A phenylalanine flanked by acidic residues, with an arginine a little further along the chain, marks this site on the GCN5 N-acetyltransferase of Salinisphaera hydrothermalis. The binder is an antibody Fv, numbered sequentially along each chain. Every structure and binding verdict here comes from computation, not experiment.

Target: MPGDQTVSITRVPAAERALIHDLYPTYIEAMSAFVSVPTTADGALRFDPAWQEPHHHPYAIRCGQHLAGFALLRPAAADTGIHDMGQFFVRPEYRRAGVGERAARLCLAAHPGHWQIRVLLNNQPALSFWEHVIAAATGGTYTATQEFDEDLRMQFFRFAC

Starting design: VH: DVHLQESGPGLVKPSQSLSLTCYVTGYPIKRIFDATWIRQFPGNKLEWMGYILDSGRTNYNPSLKNRISITRDTSKNQFFLKLNSVTAEDTASYYCAAELNDKKNPVEYWGQGTTLTVSS VL: QIVLTQSPAIMSASPGEKVTLTCSASSTSRRSYLYWYQQKPGSSPKLWIYSAKDRESGVPARFSGSGSGTSYSLTISSLEAEDGASYFCHQFHNKVRTFGGGTKLEIK

Modelled complex:
């Protein structure tokens, strides 16, 4: 798998949502190390608000022509204008050569303004990744607080870019 | 060795305020993810009262919202509960509990509890 | 506000028996974020089961949690004398925590 190819994000239309749905089992396997997640038959349908609700932006992440993952951006709360990274996933075989970082930067650049990114406190790799990405994107100007998201213990990064 | 210990007056008269202190040793409270007060009534019913996060942000049980305050003092390594306008129905054992913010998995630490009686 | 209803309030059973404690939530569709606490007389409650089914560290394998939506249970596959305690279900939803009324399990 080439690590030097161009990383891109492309909006996935509703007619092509199967592209993201097909990655759901791999995403859930990765998340199961940190949180108890549903394994029901309607599992991938949990992503469908990305095509049904306003101000959601479902992206495919590609490395060259290859599907490397997805980013399902959403609003942090209704009518706030604050962006939330939602679900961000890079397939294991593409987790090198900065593919995740380049994809994350493309998402931030596509949606300027105020941001919130929520990360499970027990997910140390994700905490390190997002702190690095956010620090680079903001010149170190961000806040990081620990808050409940439902019963999940999260780090909330908040910044503008 | 994280240890929590509740301390308070034991007895409070109706209409007054109760004030409890949670003494924390073995860990700086500025690194606690959340600090929580729970009470247990005669008859064993448990009631969550509220929490304070490491950011200082609080959230309270709606049934207590207008009379509860949870605060902390990081220099003393203590957090506090104040409950105003108490009645006999506030008689309970009061517990403080904490969740550390740098744990891989959630681990709760609880104090031993302290009994508070509201009586004239 | 979620109401958690536990039944029975008091249960008595002998070592070796299988026991099942139940917890009903008033809300019909929520994540399986139900917790179980064990409390022995004279001690503070201890987290026992989280995420409806996952045992906390040190909890014996004879304990299992199950359920989703509005109906949850805690099962002890083969009761031991040390299991005598009060058991509370607990749910954390929309930043509010609630506890069930508890089930006191007495060992015969």
């Amino acid at each position: 798998m080439p690590g030097d190819q161009t990383v891109s994000i492309t909006r996935v239309p509703a007619a092509e949502r199967a592209l993201i749905h097909d990655l759901y089992p791999t995403y859930i396997e990765a998340m199961s190390a940190f949180v108890s997640v549903p394994t029901t038959a309607d599992g991938a349908l949990r992503f469908d608000p990305a095509w049904q609700e306003p101000h959601h932006h479902p992206y495919a992440i590609r490395c060259g022509q290859h599907l490397a993952g997805f980013a399902l951006l959403r609003p942090a709360a209704a009518d706030t204008g604050i962006h939330d990274m939602g679900q961000f996933f890079v397939r294991p075989e593409y987790r090198r050569a900065g593919v995740g970082e380049r994809a994350a930067r493309l998402c931030l650049a596509a949606h300027p303004g105020h941001w919130q990114i929520r990360v499970l406190l027990n997910n140390q790799p994700a905490l390190s990744f997002w702190e690095h990405v956010i620090a680079a994107a903001t010149g170190g100007t961000y806040t990081a607080t620990q808050e409940f998201d439902e019963d999940l213990r999260m780090q909330f990064f908040r910044f503008a870019c | 060795d994280v240890h929590l210990q509740e301390s308070g007056p034991g007895l409070v008269k109706p209409s007054q305020s109760l004030s409890l202190t949670c003494y924390v040793t073995g860990y700086p409270i500025k690194r606690i993810f959340d600090a929580t007060w729970i009470r247990q009534f005669p008859g064993n019913k448990l009631e969550w009262m509220g929490y304070i996060l490491d950011s200082g942000r609080t959230n309270y049980n709606p049934s207590l919202k207008n009379r509860i305050s949870i605060t902390r003092d990081t220099s003393k390594n203590q957090f506090f509960l104040k409950l105003n306008s108490v009645t006999a129905e506030d008689t309970a054992s009061y517990y403080c509990a904490a969740e550390l913010n740098d744990k891989k998995n959630p681990v709760e630490y609880w104090g031993q509890g302290t009994t508070l009686t509201v009586s004239s | 506000q979620i109401v958690l209803t536990q039944s029975p309030a008091i249960m008595s059973a002998s070592p070796g028996e299988k026991v099942t404690l139940t917890c009903s939530a008033s809300s019909t569709s929520r994540r399986s974020y139900l917790y179980w606490y064990q409390q022995k007389p004279g001690s503070s409650p201890k987290l026992w089961i989280y995420s409806a089914k996952d045992r906390e560290s040190g909890v014996p394998a004879r304990f299992s949690g199950s359920g989703s939506g509005t109906s949850y249970s805690l099962t002890i596959s083969s009761l031991e004398a040390e299991d005598g305690a009060s058991y509370f279900c607990h749910q954390f939803h929309n930043k509010v925590r609630t506890f069930g009324g508890g089930t006191k399990l007495e060992i015969k």

At the outset, the heavy chain lies along the target strand from Gln146 to Phe148, while the light chain meets Phe148, Asp151 and Leu152.

The first step is heavy F33Y, and the predicted outcome is a loss of affinity. Phe33, in CDR-H1, packs against the target's Leu121, Gln146, Glu147, Phe148 and Arg153. The variant has no reliable pose, but the added hydroxyl may lack room in such close surroundings.

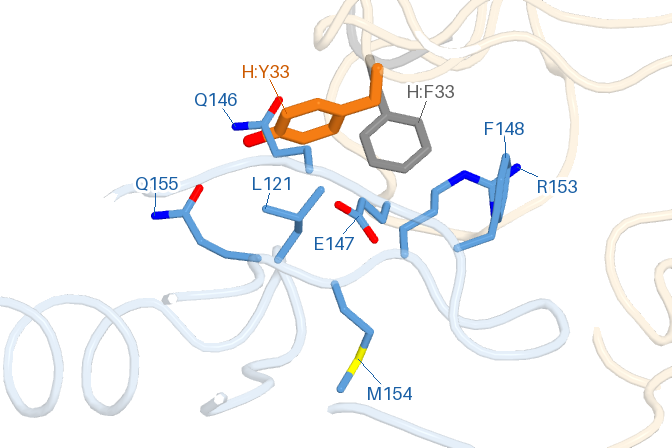
Heavy F33Y is overlaid on the earlier pose near Leu121, Phe148 and Arg153, with the old side chain gray, the new one orange and target residues blue. Throughout, dashed lines are the polar contacts of just the one model drawn; the description keeps to bonds found in a majority of the models.

With heavy F33G and S55A applied, binding is presumably reduced. Glycine removes the ring altogether, whereas Ser55 in CDR-H2 has no steady contact to lose. Lost packing is a plausible cause, though the swaps are not separated and the variant's placement is uncertain.

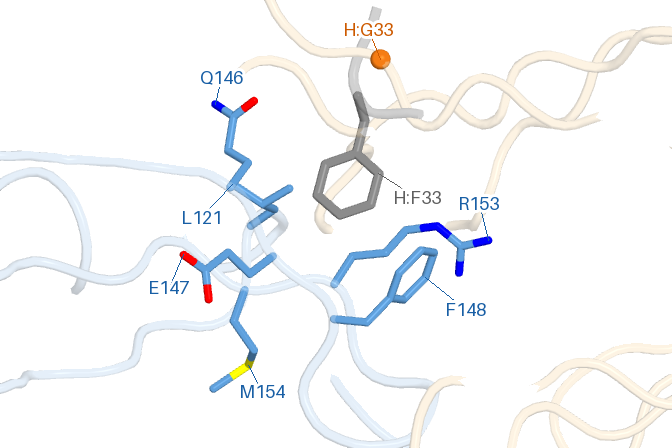
Heavy F33G is overlaid on the earlier pose near Leu121, Phe148 and Arg153.

Predicted binding under light R97P is impaired. Arg97, in CDR-L3, sits close to the target's Arg153, so removing its charge might seem helpful. No dependable pose emerges, and the contacts do not explain the loss.

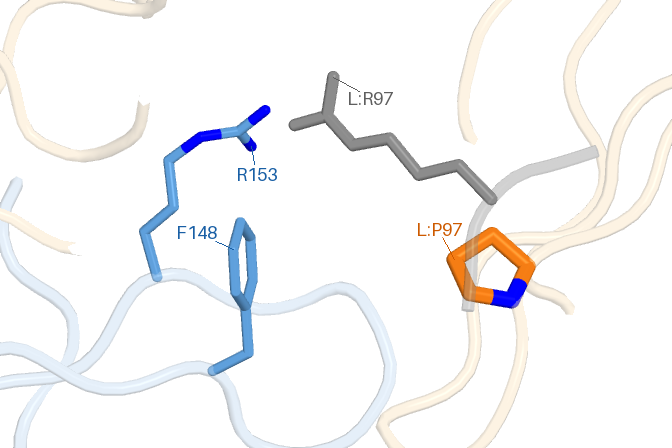
Light R97P is shown with Phe148 and Arg153.

Heavy F33L with light F92L gives a binder likely looser than the best design so far. Both rings touch the target's Phe148, and light Phe92, in CDR-L3, also meets Asp151. Leucine keeps the hydrophobicity but not the flat face. The pose is unresolved, and neither swap can be blamed alone.

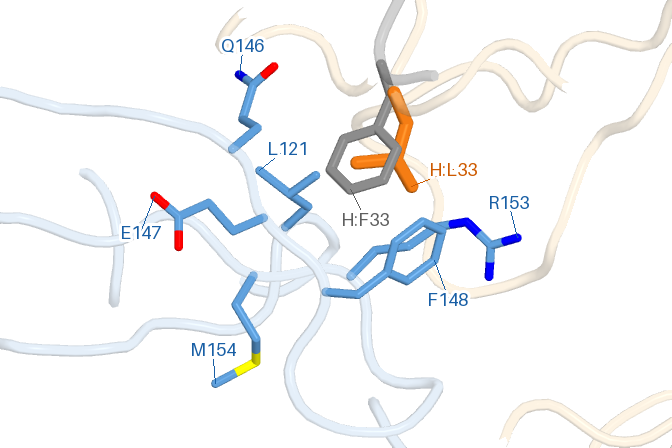
Heavy F33L is overlaid on the earlier pose near Gln146, Phe148 and Arg153.

With heavy F33Y and L53V, modelled binding comes out weaker. Leu53, in CDR-H2, rests on the target's Glu147 and Phe148, which the shorter valine may not reach. No trustworthy pose tests this, and F33Y is already unfavorable by itself.

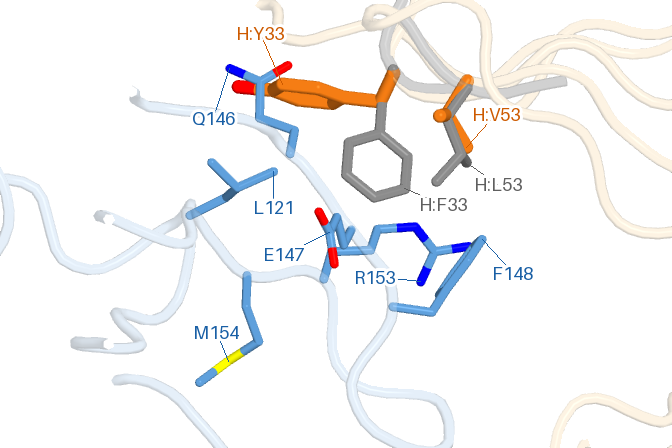
Heavy F33Y and L53V are overlaid on the earlier pose near Glu147 and Phe148.

For heavy L53P with light Y35L, the prediction is lower affinity. Proline replaces the leucine against the strand and constrains the backbone, while the light swap removes a hydroxyl from the tyrosine that hydrogen-bonds to the target's Asp151. Either could matter, as the new contacts are unknown.

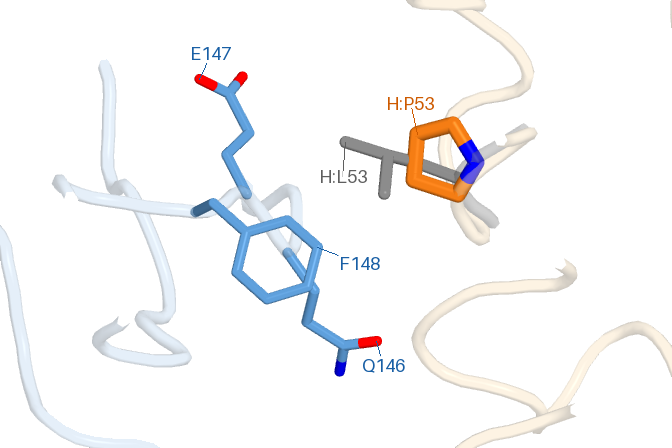
Heavy L53P is overlaid on the earlier pose near Gln146, Glu147 and Phe148.

With heavy D34W applied, binding is expected to fall. Asp34, in CDR-H1, touches the target's Phe148. An aromatic partner looks natural there, but the variant finds no convincing pose, perhaps because tryptophan is too bulky.

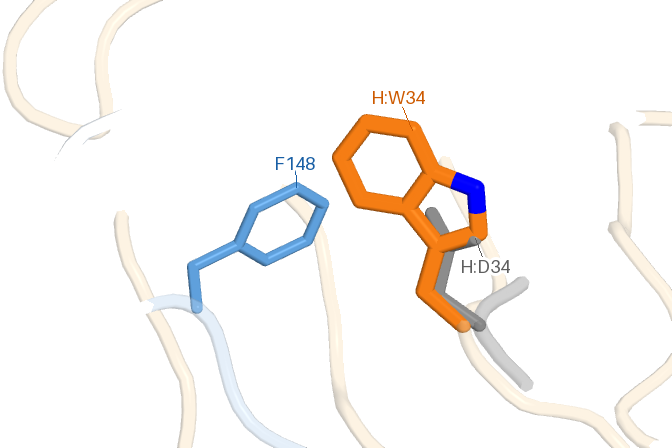
Heavy D34W is shown with Phe148.

Under heavy F33W and L53Y, computed binding is impaired. Both swaps enlarge side chains already packed against the target's Glu147 and Phe148. Crowding is a reasonable inference, although the complex cannot be placed with confidence.

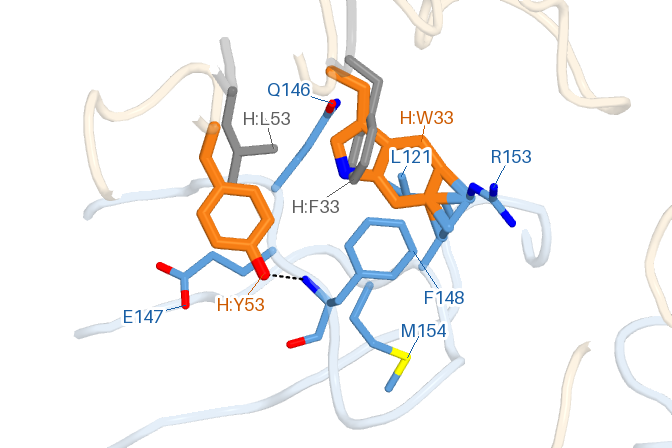
Heavy F33W and L53Y are shown with Leu121, Glu147, Phe148 and Arg153.

Heavy D34F with R57S likely loosens the binder. Another ring arrives beside the target's Phe148, and CDR-H2 gives up Arg57, which forms a salt bridge with Glu147 but also lies near the like-charged Arg158. With the pose in doubt, added bulk and the lost bridge both remain candidates.

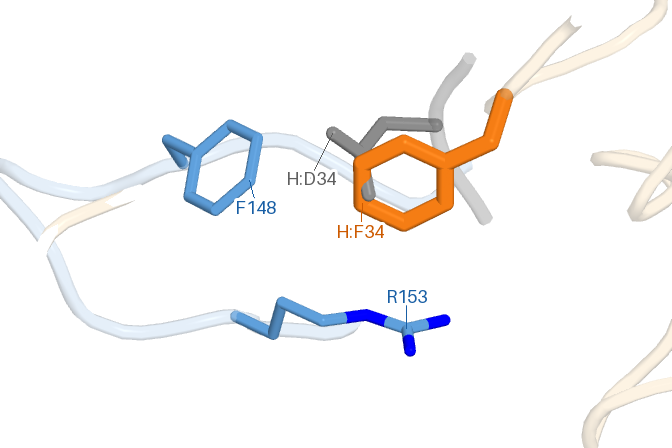
Heavy D34F is shown with Phe148 and Arg153.

With heavy D54Q, predicted binding comes out far stronger. Asp54, in CDR-H2, only packs against the target's Gln146, while glutamine also hydrogen-bonds to that residue's backbone. The longer, neutral amide can donate a hydrogen bond, as aspartate cannot, and probably sits more comfortably near Glu147.

Heavy Ser55 now packs on Glu147, and heavy Arg57 no longer lies close to Arg158. Heavy Asp34 loses touch with Phe148, and light Tyr35 loses its hydrogen bond to Asp151. The swap is carried forward.

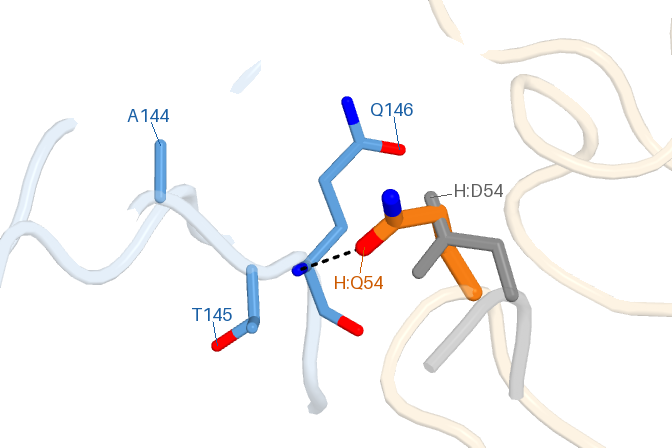
Heavy D54Q is shown with Ala144, Thr145 and Gln146.

For heavy N101F with D102L, both in CDR-H3, the prediction is essentially no change in affinity. Phe101 keeps the asparagine's packing on the target's Leu121 and Arg153 and adds Asn122. Asp102 only grazes Gln124, and leucine there makes no steady contact. Wider packing brings no net benefit in this pair, which is set aside.

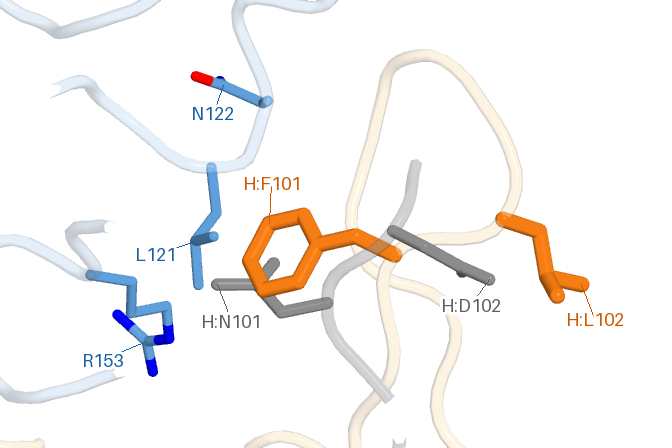
Heavy N101F and D102L are shown with Leu121, Asn122 and Arg153.

With light Y33N and F92L applied, binding is presumably enhanced. In CDR-L1, Tyr33 packs on the target's Asp151, which asparagine merely brushes. Leu92 retains the contacts with Phe148 and Asp151. Smaller side chains may let this acidic loop settle more easily, though the contacts show no obvious gain. Both swaps are kept.

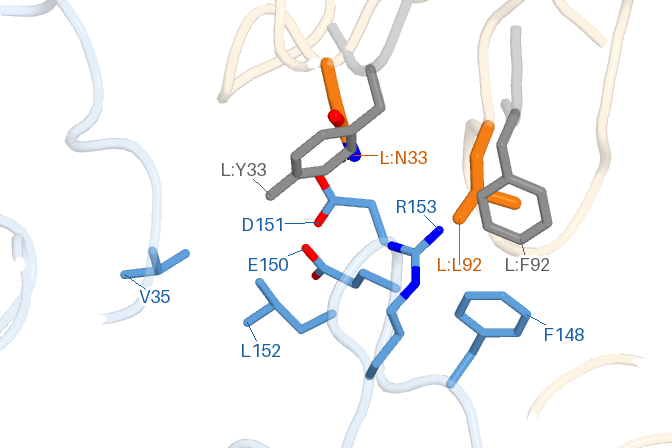
Light Y33N and F92L are shown with Phe148, Asp151 and Leu152.

Modelled binding under heavy N101F and light R31Y is improved. Heavy Asn101 by now packs only on the target's Leu121, and the ring extends this to Asn122 and Arg153. In CDR-L1, Tyr31 keeps the packing on Leu152 but gives up the arginine's salt bridges to Glu150 and Asp151. Aromatic packing may outweigh those exposed charge pairs, but credit belongs to the two swaps together, and both are retained.

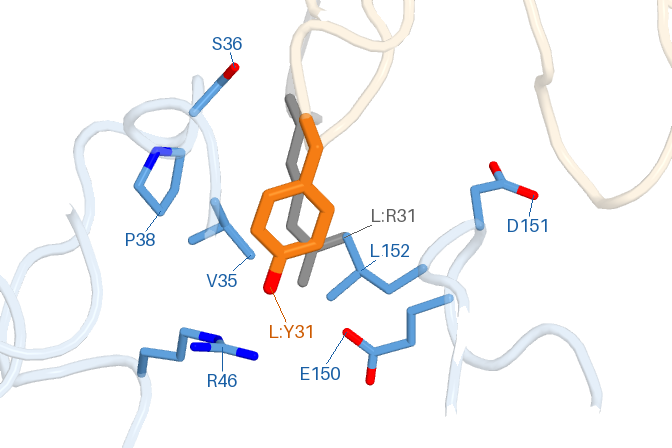
Light R31Y is shown with Arg46, Glu150, Asp151 and Leu152.

Heavy K104Q with light H93R yields a binder likely looser than the best design so far. Before and after, heavy position 104 scarcely touches the target's Asn122, and light position 93 scarcely touches Asp151. However, light Lys95 loses its backbone hydrogen bond to Asp151, suggesting that CDR-L3 is disturbed.

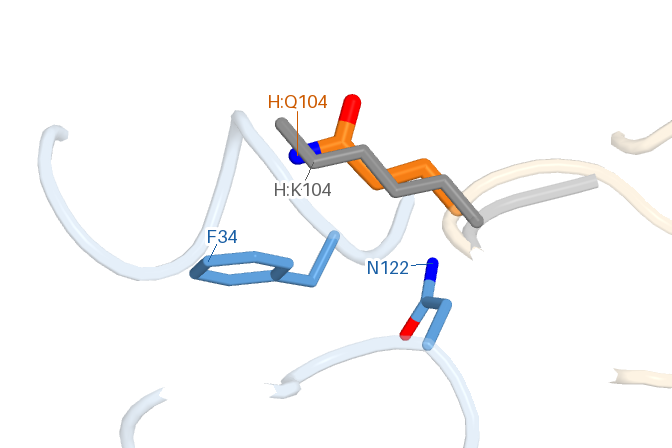
Heavy K104Q is shown with Phe34 and Asn122.

With heavy F33I, computed binding comes out far weaker, and no credible pose remains. Isoleucine is hydrophobic but branches near the backbone. Taken with the other replacements here, this suggests that the space among the target's Leu121, Phe148 and Arg153 suits the particular size and shape of phenylalanine.

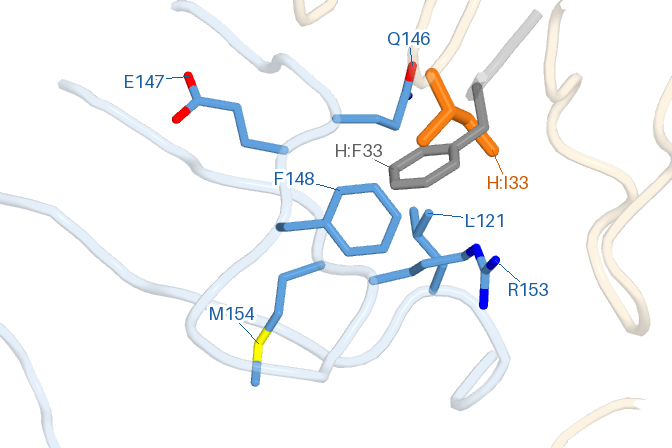
Heavy F33I is shown with Leu121, Phe148 and Arg153.

For heavy V107L with light R97F, the predicted outcome is a large loss of affinity. Heavy position 107, in CDR-H3, makes no steady target contact either way. Light Phe97 removes the like-charge pairing with the target's Arg153 and packs on Phe148. Yet heavy Ser55 loses its backbone hydrogen bond with Gln146, and heavy Phe101 loses Asn122 and Arg153. Since proline also fares poorly at light 97, the arginine may help organize the interface, although V107L could contribute here.

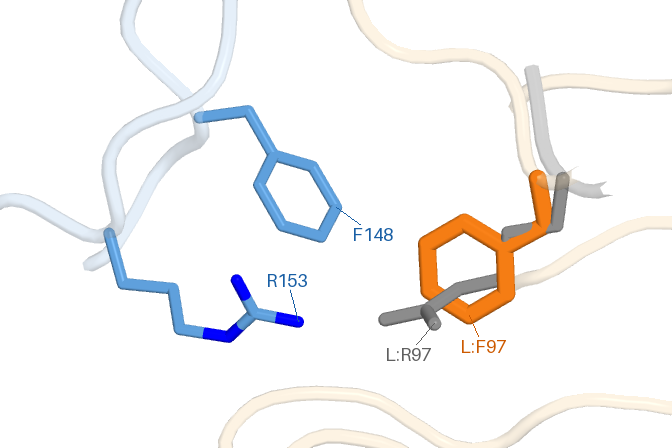
Light R97F is shown with Phe148 and Arg153.

With light L92R applied, binding is expected to drop sharply. Leu92 packs on the target's Phe148 and Asp151. Arginine could in principle pair with the aspartate, but no reliable pose results. A long, charged side chain probably fits badly against Phe148 and so near Arg153.

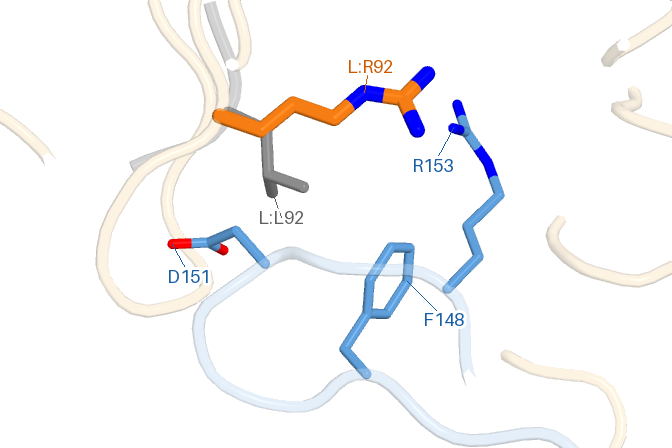
Light L92R is shown with Phe148, Asp151 and Arg153.

The best design overall carries heavy D54Q and N101F with light R31Y, Y33N and F92L. It is predicted to bind far better than the start, with moderate confidence in the modelled interface.

Final design: VH: DVHLQESGPGLVKPSQSLSLTCYVTGYPIKRIFDATWIRQFPGNKLEWMGYILQSGRTNYNPSLKNRISITRDTSKNQFFLKLNSVTAEDTASYYCAAELFDKKNPVEYWGQGTTLTVSS VL: QIVLTQSPAIMSASPGEKVTLTCSASSTSRYSNLYWYQQKPGSSPKLWIYSAKDRESGVPARFSGSGSGTSYSLTISSLEAEDGASYFCHQLHNKVRTFGGGTKLEIK

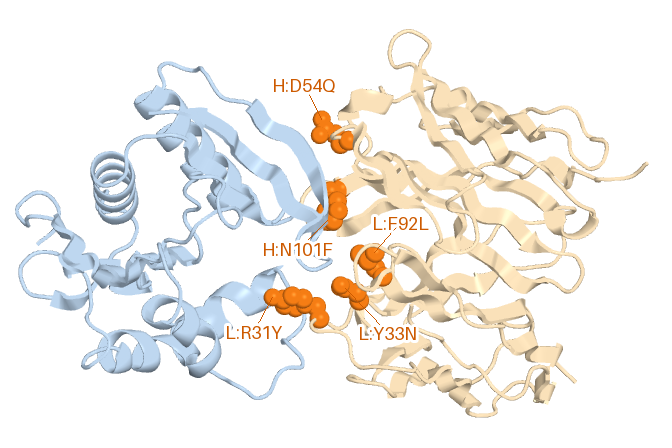
The final complex shows the target in pale blue, the binder in pale orange and the changed side chains as orange spheres.

For this target, the predictions favor a close, largely hydrophobic surround for Phe148: phenylalanine at heavy 33, with heavy Tyr51, heavy Leu53 and light Leu92. Along the strand, they favor a neutral hydrogen-bonding side chain at heavy 54, where glutamine joins heavy Ser55 in engaging the backbone of Gln146. Salt bridges persist from heavy Arg57 to Glu147 and from heavy Glu99 to Arg153.

Toward the edges, the favored combination has heavy Phe101 over Leu121 and Asn122, and light Tyr31 on Leu152. The target's Asp151 takes hydrogen bonds from a small amide at light 33 and from the CDR-L3 backbone, while light Tyr35 hydrogen-bonds to Arg153.

The predictions argue against replacing heavy Phe33, placing large rings at heavy 34 or putting arginine at light 92. They also favor keeping light Arg97, despite the like charge beside it.